Interviewer: The target is a lipocalin family protein from Flavobacteriales, or possibly one domain of it. Its sequence is: MKKSIFILGLLFITSLSFCQTKVKQDIKATNKTENKTYDSKLFGCWKGSEMGQQQEGVNKYWVSCRFENGTSVLLFVAMYENGKVDQITENGKWWVENGKYYELHNYDGVIDVYDYQVTDQGVNFQSIELMGKKDNTYKFTDYKIAD

The starting design is a 76-residue minibinder: MKTEFENMIEALKPADPVVLFAFFKRWLSEKMPDAPKEERRAIKREAREKVEKAKSPEEQIEIILDWFRMIYKMLQ

Here is the predicted structure of the unmutated complex.
Amino acid sequence: MKKSIFILGLLFITSLSFCQTKVKQDIKATNKTENKTYDSKLFGCWKGSEMGQQQEGVNKYWVSCRFENGTSVLLFVAMYENGKVDQITENGKWWVENGKYYELHNYDGVIDVYDYQVTDQGVNFQSIELMGKKDNTYKFTDYKIAD
Amino acid sequence: MKTEFENMIEALKPADPVVLFAFFKRWLSEKMPDAPKEERRAIKREAREKVEKAKSPEEQIEIILDWFRMIYKMLQ
């Protein structure tokens, strides 16, 4: 999901954010810790996929588990046309603030921000900020993994 | 040259056991889309029971990967 952290182009963005704290710029206008909530509708393990849209010939699959204590774990798998498979596991934190979903990636300290909507089919996400920059072009849906 | 399945198994070895088990559950549904839901539930229940008895995260990972291998072999 956070393919942007793993995709080559995002390494350049990470380097640029090194010169500037994205957390301070992204959430400076709010009282971050006083406003955090944990929407129980988002608890548990969720799946999603992205088939060749971001990178031709690459299918991407993720599992995201959100825990009640505000921690999260993401498993991200990329499968290539030549049979190569890459994997990354990320630990992080998640919360809801002012109706928006926040995801902190422990790997690089980046906070991504989304609008979200819980539906009967899953949870629809629409990006607001990715890698510390306004970016409303990314959408995805998480589907609950059946027990 | 290894198959896509073998490459996937190798790539999954360093994964966290919680998300790895969740990934197994999604993979199972994708590979057995026409199986009765109760059959898939029975597989997941048995696998979860064995994972919960494991004494370490490393053992949990190996159990889950063995379930991947067993199901893959069954589907061949």

Where does it sit?

Designer: Across the target's strands, on a hydrophobic patch that includes V63, L75, V77, M79 and V85. The binder's first two helices cover this patch, and its third reaches a target loop at A146 and D147. All the structures and outcomes here are computed predictions, with nothing measured in an assay.

Interviewer: The first candidate is A15->W. What happens?

Designer: Binder A15 lies in a loop and only grazes target L75, Q87 and T89. With tryptophan, predicted binding is far weaker, and the binder has no reliable placement. The large ring probably lacks room against the strands. The starting design remains the current lead.

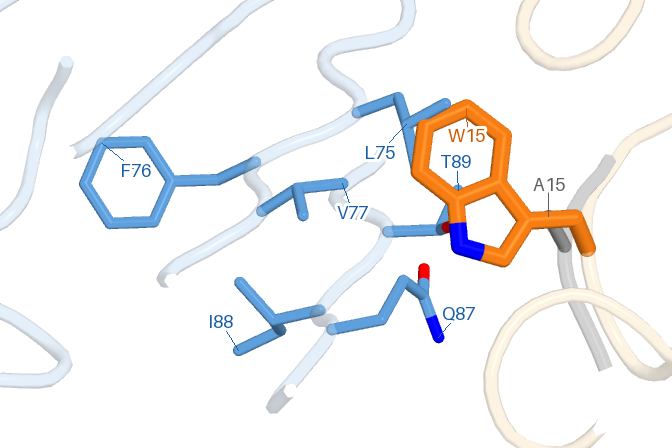
A15->W near target L75, Q87 and T89, with the old side chain gray, the new one orange and target residues blue. Dashes in these pictures mark polar contacts in a single prediction; the text counts only contacts that most of the models share.

Interviewer: What about N7->K together with R26->Q?

Designer: N7, in the first helix, hydrogen-bonds to the backbone of target G83 and rests on V85. R26, in the second, lies against target K47, Y61 and V63 and bonds to the backbone of G48 and W62. The pair scores far below the current lead, with no trustworthy pose. Both sets of hydrogen bonds may suffer, but the effects can't be separated.

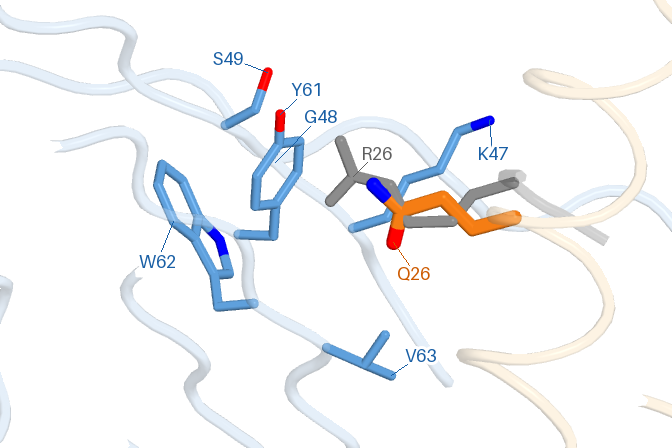
R26->Q beside target K47, G48, Y61, W62 and V63.

Interviewer: And V19->L with R26->D?

Designer: V19, in the second helix, nestles among target V63, C65, V73 and L75, while R26 spans K47 and Y61. Predicted affinity is much lower. The aspartate forms a salt bridge with target K47 but gives up the arginine's other contacts, and the leucine trades C65 for L74. Binder L12, D16 and V18 also lose their packing. A new charge pair apparently can't make up for all that.

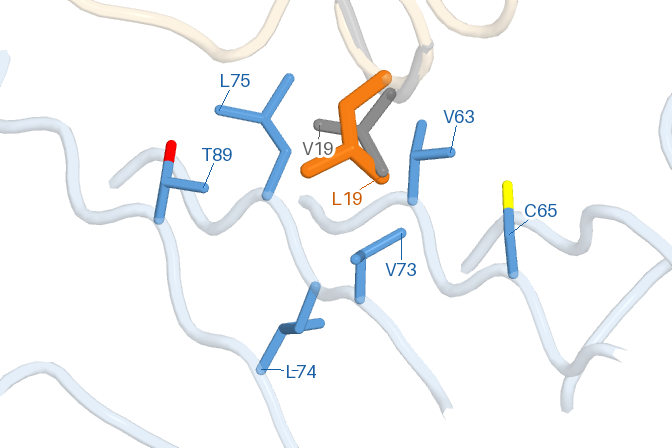
V19->L among target V63, C65, V73, L74 and L75.

Interviewer: How does K44->R fare?

Designer: K44, in the third helix, leans on target D147 and hydrogen-bonds to the backbone there and at A146. Predicted binding is about the same, so the lysine stays. The arginine only brushes D147, and binder K25 loses its salt bridge to that residue, which suggests that these polar contacts contribute little.

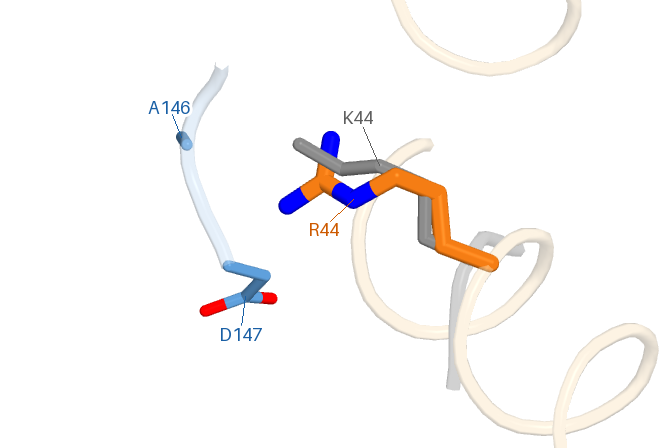
K44->R next to target A146 and D147.

Interviewer: What do E4->R and L12->A do together?

Designer: Both are in the first helix, where E4 touches target G83 and L12 touches L75. The combination is predicted to impair binding severely, and no dependable arrangement emerges. Alanine may remove useful hydrophobic bulk, or arginine may fit poorly near G83.

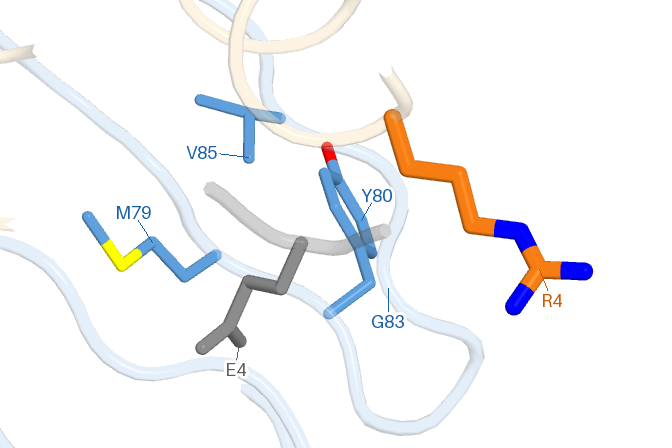
E4->R near target M79, Y80, G83 and V85.

Interviewer: And M8->V alone?

Designer: M8 extends from the first helix onto target M79 and V85. Valine is predicted to destabilize the complex greatly, leaving its geometry uncertain. Being shorter and branched near the backbone, it probably can't reach where flexible methionine does, and it is less at home in a helix.

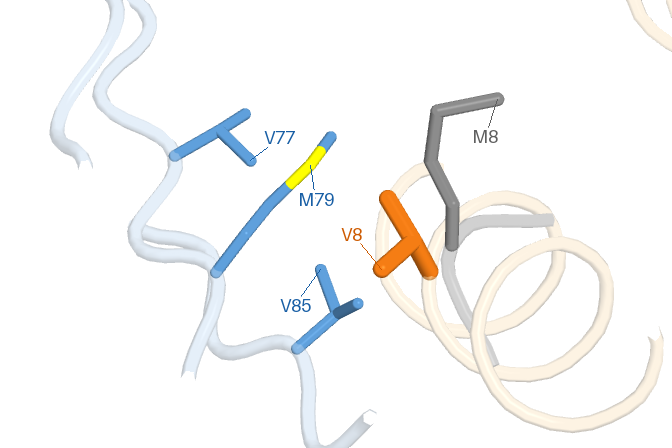
M8->V facing target V77, M79 and V85.

Interviewer: Suppose L12->G is paired with K44->R.

Designer: L12 meets target L75, and K44 holds the loop at A146 and D147. This candidate scores far below the current lead and can't be placed with confidence. Since K44->R alone makes little difference, glycine is the likelier cause: it removes a hydrophobic side chain and tends to loosen a helix.

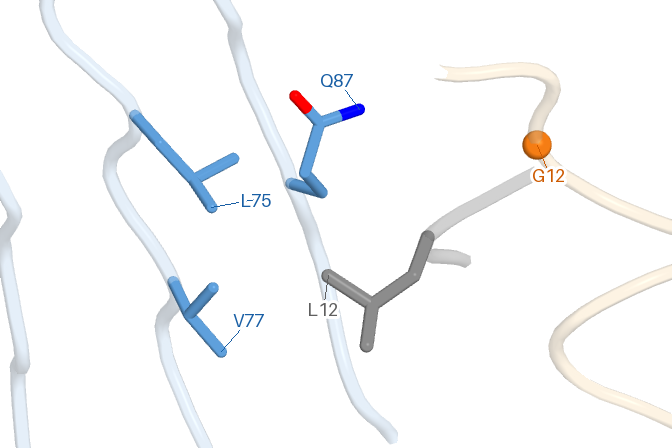
L12->G near target L75, V77 and Q87.

Interviewer: What comes of N7->W?

Designer: N7 lies on target V85 and offers its amide to the backbone of G83. Predicted binding is much weaker with tryptophan, and the pose is unresolved. A small polar group seems to suit this spot, where a bulky ring would struggle to make the same hydrogen bond.

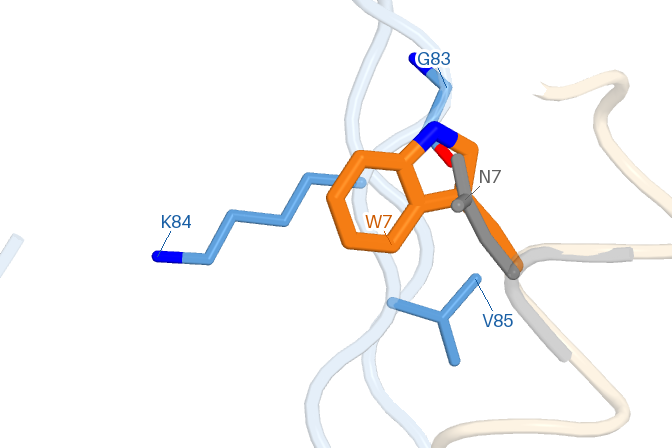
N7->W beside target G83, K84 and V85.

Interviewer: How about D16->N with K25->L?

Designer: D16, in the binder's loop, contacts target V73. K25, in the second helix, lies along I145 and pairs with D147. Together the changes are predicted to impair binding sharply. With no reliable pose, the contacts don't explain why, and either change could be responsible.

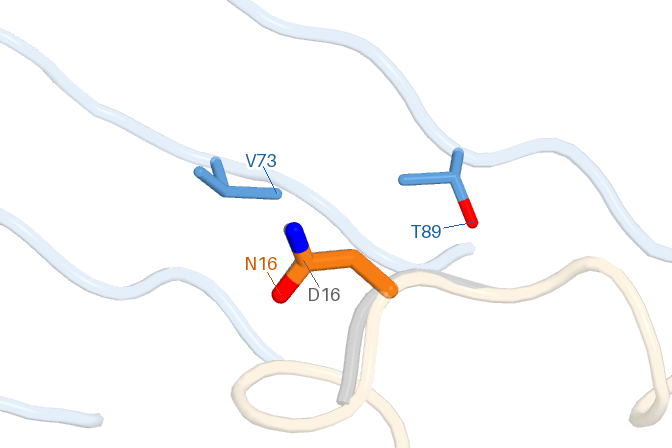
D16->N near target V73 and T89.

Interviewer: What does A11->T do?

Designer: A11, in the first helix, sits against target V85, and its backbone hydrogen-bonds to Q87. Predicted affinity is far lower, with no clear docking position. The helix comes close to the target here, so even threonine's modest branch may push it away.

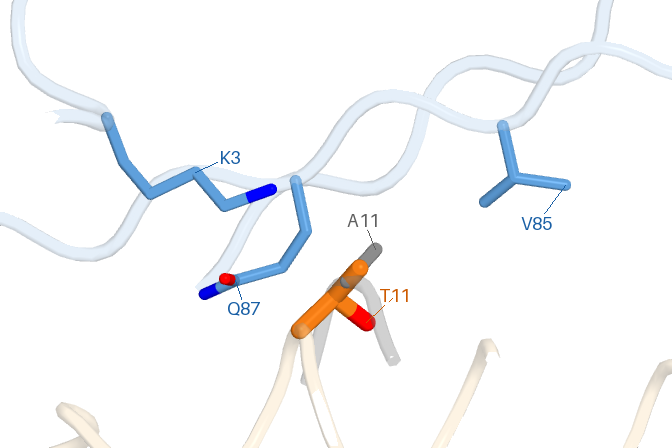
A11->T beside target V85 and Q87.

Interviewer: And E4->F?

Designer: The glutamate rests against target G83. Phenylalanine scores far below the current lead, and its contacts can't be read reliably. A rigid aromatic ring may be a poor match for this edge of the site, where the target presents polar backbone groups.

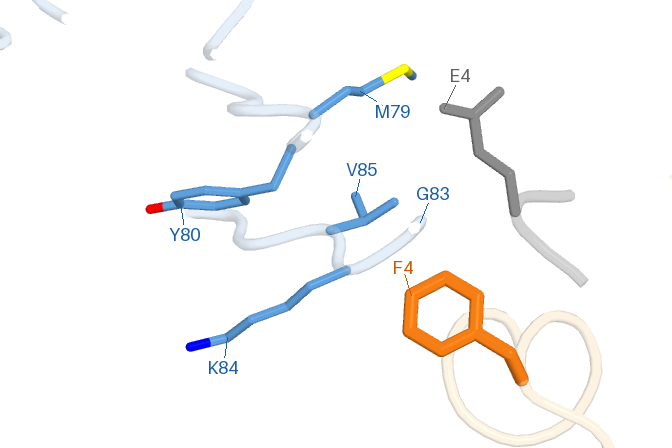
E4->F near target M79, Y80, G83 and V85.

Interviewer: What happens with R26->Y?

Designer: The arginine contacts target K47, Y61 and V63, plus the backbone of G48 and W62. Tyrosine is predicted to improve binding greatly, and this candidate becomes the current lead. Y26 lies against K47 and Y61 and keeps a hydrogen bond to G48, although the links to W62 and V63 go, as does binder L12's contact with L75. The gain may come from fit: a stiff ring can cover those side chains while still offering a hydrogen bond, and it puts no positive charge beside K47.

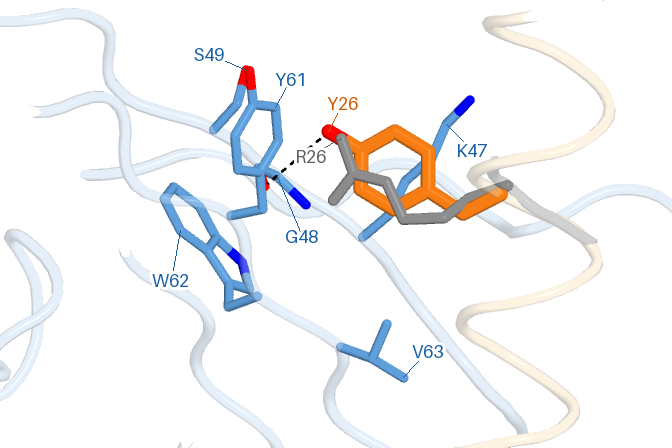
R26->Y among target K47, G48, Y61, W62 and V63.

Interviewer: With Y26 in place, what about A22->M?

Designer: A22, in the second helix, sits on target C45. Methionine is predicted to destabilize the complex considerably. It reaches both C45 and V63, and binder Y26 settles against G48, but binder D16, V18 and V19 lose touch with target V73, F67 and C65, respectively. The longer side chain probably props the start of the helix away from the strands.

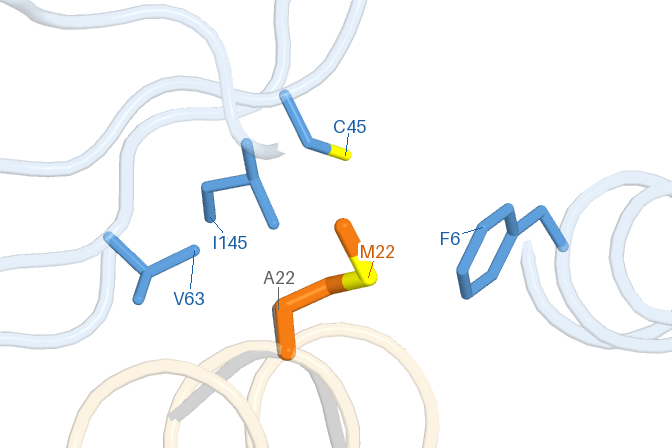
A22->M near target C45, V63 and I145.

Interviewer: And A15->L combined with R48->T?

Designer: A15 skims target L75, Q87 and T89, while R48, in the third helix, forms a salt bridge with D147. Predicted binding is far weaker than for the current lead. Leucine meets L75, and threonine makes no lasting contact. Binder A11, D16 and V19 come away from target V85, V73 and V63, respectively. Crowding at position 15 would agree with the tryptophan result, though the lost salt bridge may also matter.

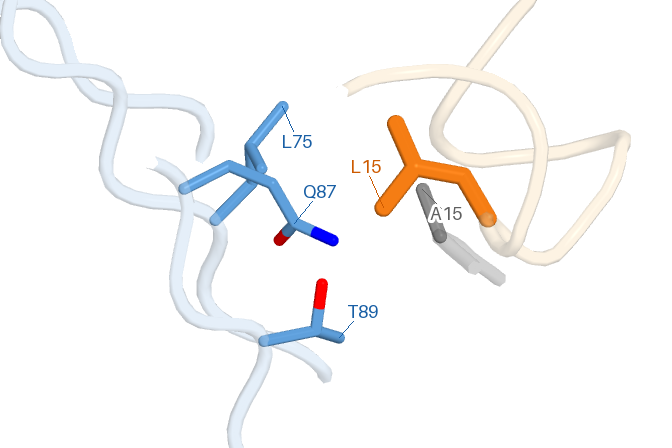
A15->L beside target L75, Q87 and T89.

Interviewer: How does E4->Q with S29->D compare?

Designer: In the current lead, E4 makes only glancing contact with target M79, Y80, G83 and V85, and S29, in the second helix, has no consistent partner. Predicted affinity is higher, so both changes are carried forward. Q4 fits against M79, G83 and V85 and hydrogen-bonds to the backbone of Y80. D29 just grazes A146, and binder K44 loses its bond to the backbone of D147. The new contacts suggest that the neutral amide helps, but neither change appears alone, so the credit is uncertain.

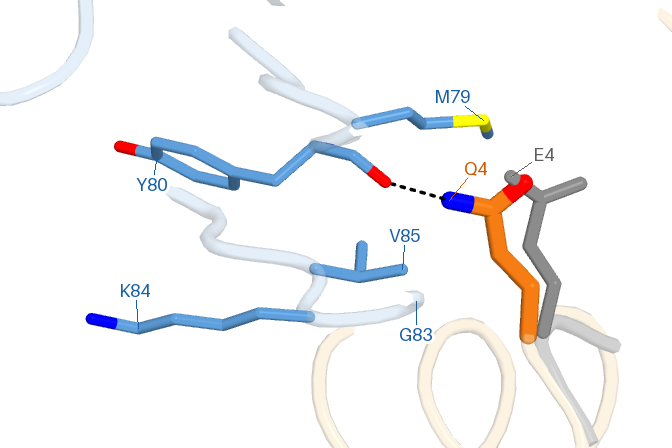
E4->Q among target M79, Y80, G83 and V85.

Interviewer: What about R41->I?

Designer: R41, in the third helix, hardly reaches target D147. Predicted binding is essentially unchanged, and the current lead keeps its arginine. Isoleucine is just as marginal a partner for D147, so this position probably matters little to the interface.

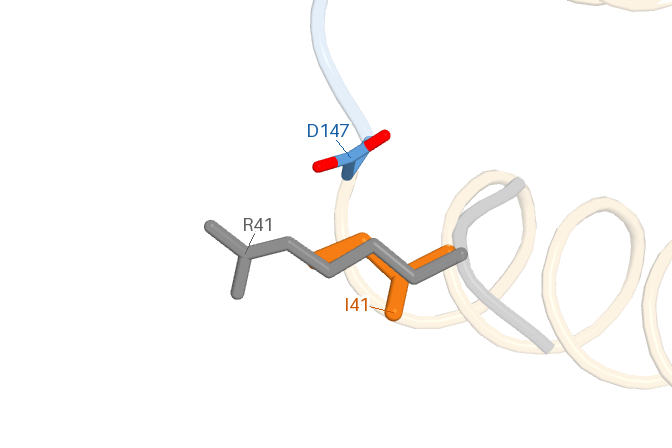
R41->I near target D147.

Interviewer: Which design comes out best overall?

Designer: The one carrying E4->Q, R26->Y and S29->D, whose predicted binding is far stronger than the starting design's and whose interface is modelled with confidence. Its sequence is: MKTQFENMIEALKPADPVVLFAFFKYWLDEKMPDAPKEERRAIKREAREKVEKAKSPEEQIEIILDWFRMIYKMLQ

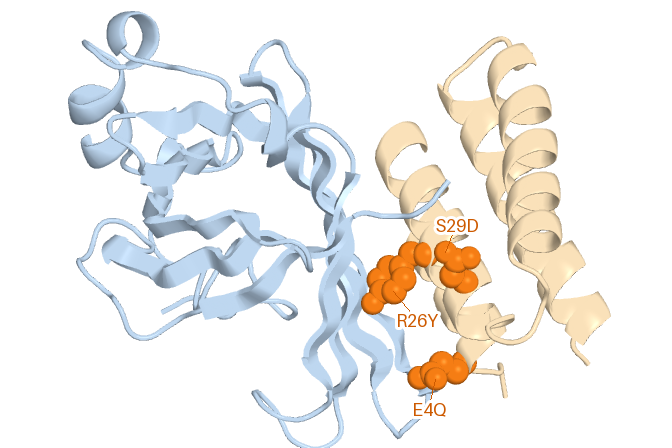
The whole final complex, with the target pale blue, the binder pale orange and the side chains that differ from the start as orange spheres.

Interviewer: So what does this target want from a binder?

Designer: The predictions favor a hydrophobic center, with binder M8 on target M79 and V85, V18 on F67, and V19 and F23 over V63 and L75. On either side, they favor uncharged side chains that both pack and hydrogen-bond to the target's backbone. Binder Y26 at target G48 is the clearest case, alongside N7 at G83 and, less certainly, Q4 at Y80. Binder K25 and K44 meet the target's loop around D147, though the exact polar contacts there seem adjustable.

They also favor keeping alanine at binder positions 11, 15 and 22, where extra bulk appears to disturb the neighboring contacts. Other things to avoid are phenylalanine at 4, tryptophan at 7 and valine at 8. Shrinking L12, or putting glutamine or aspartate at 26, also looks unfavorable, though that evidence comes only from paired changes.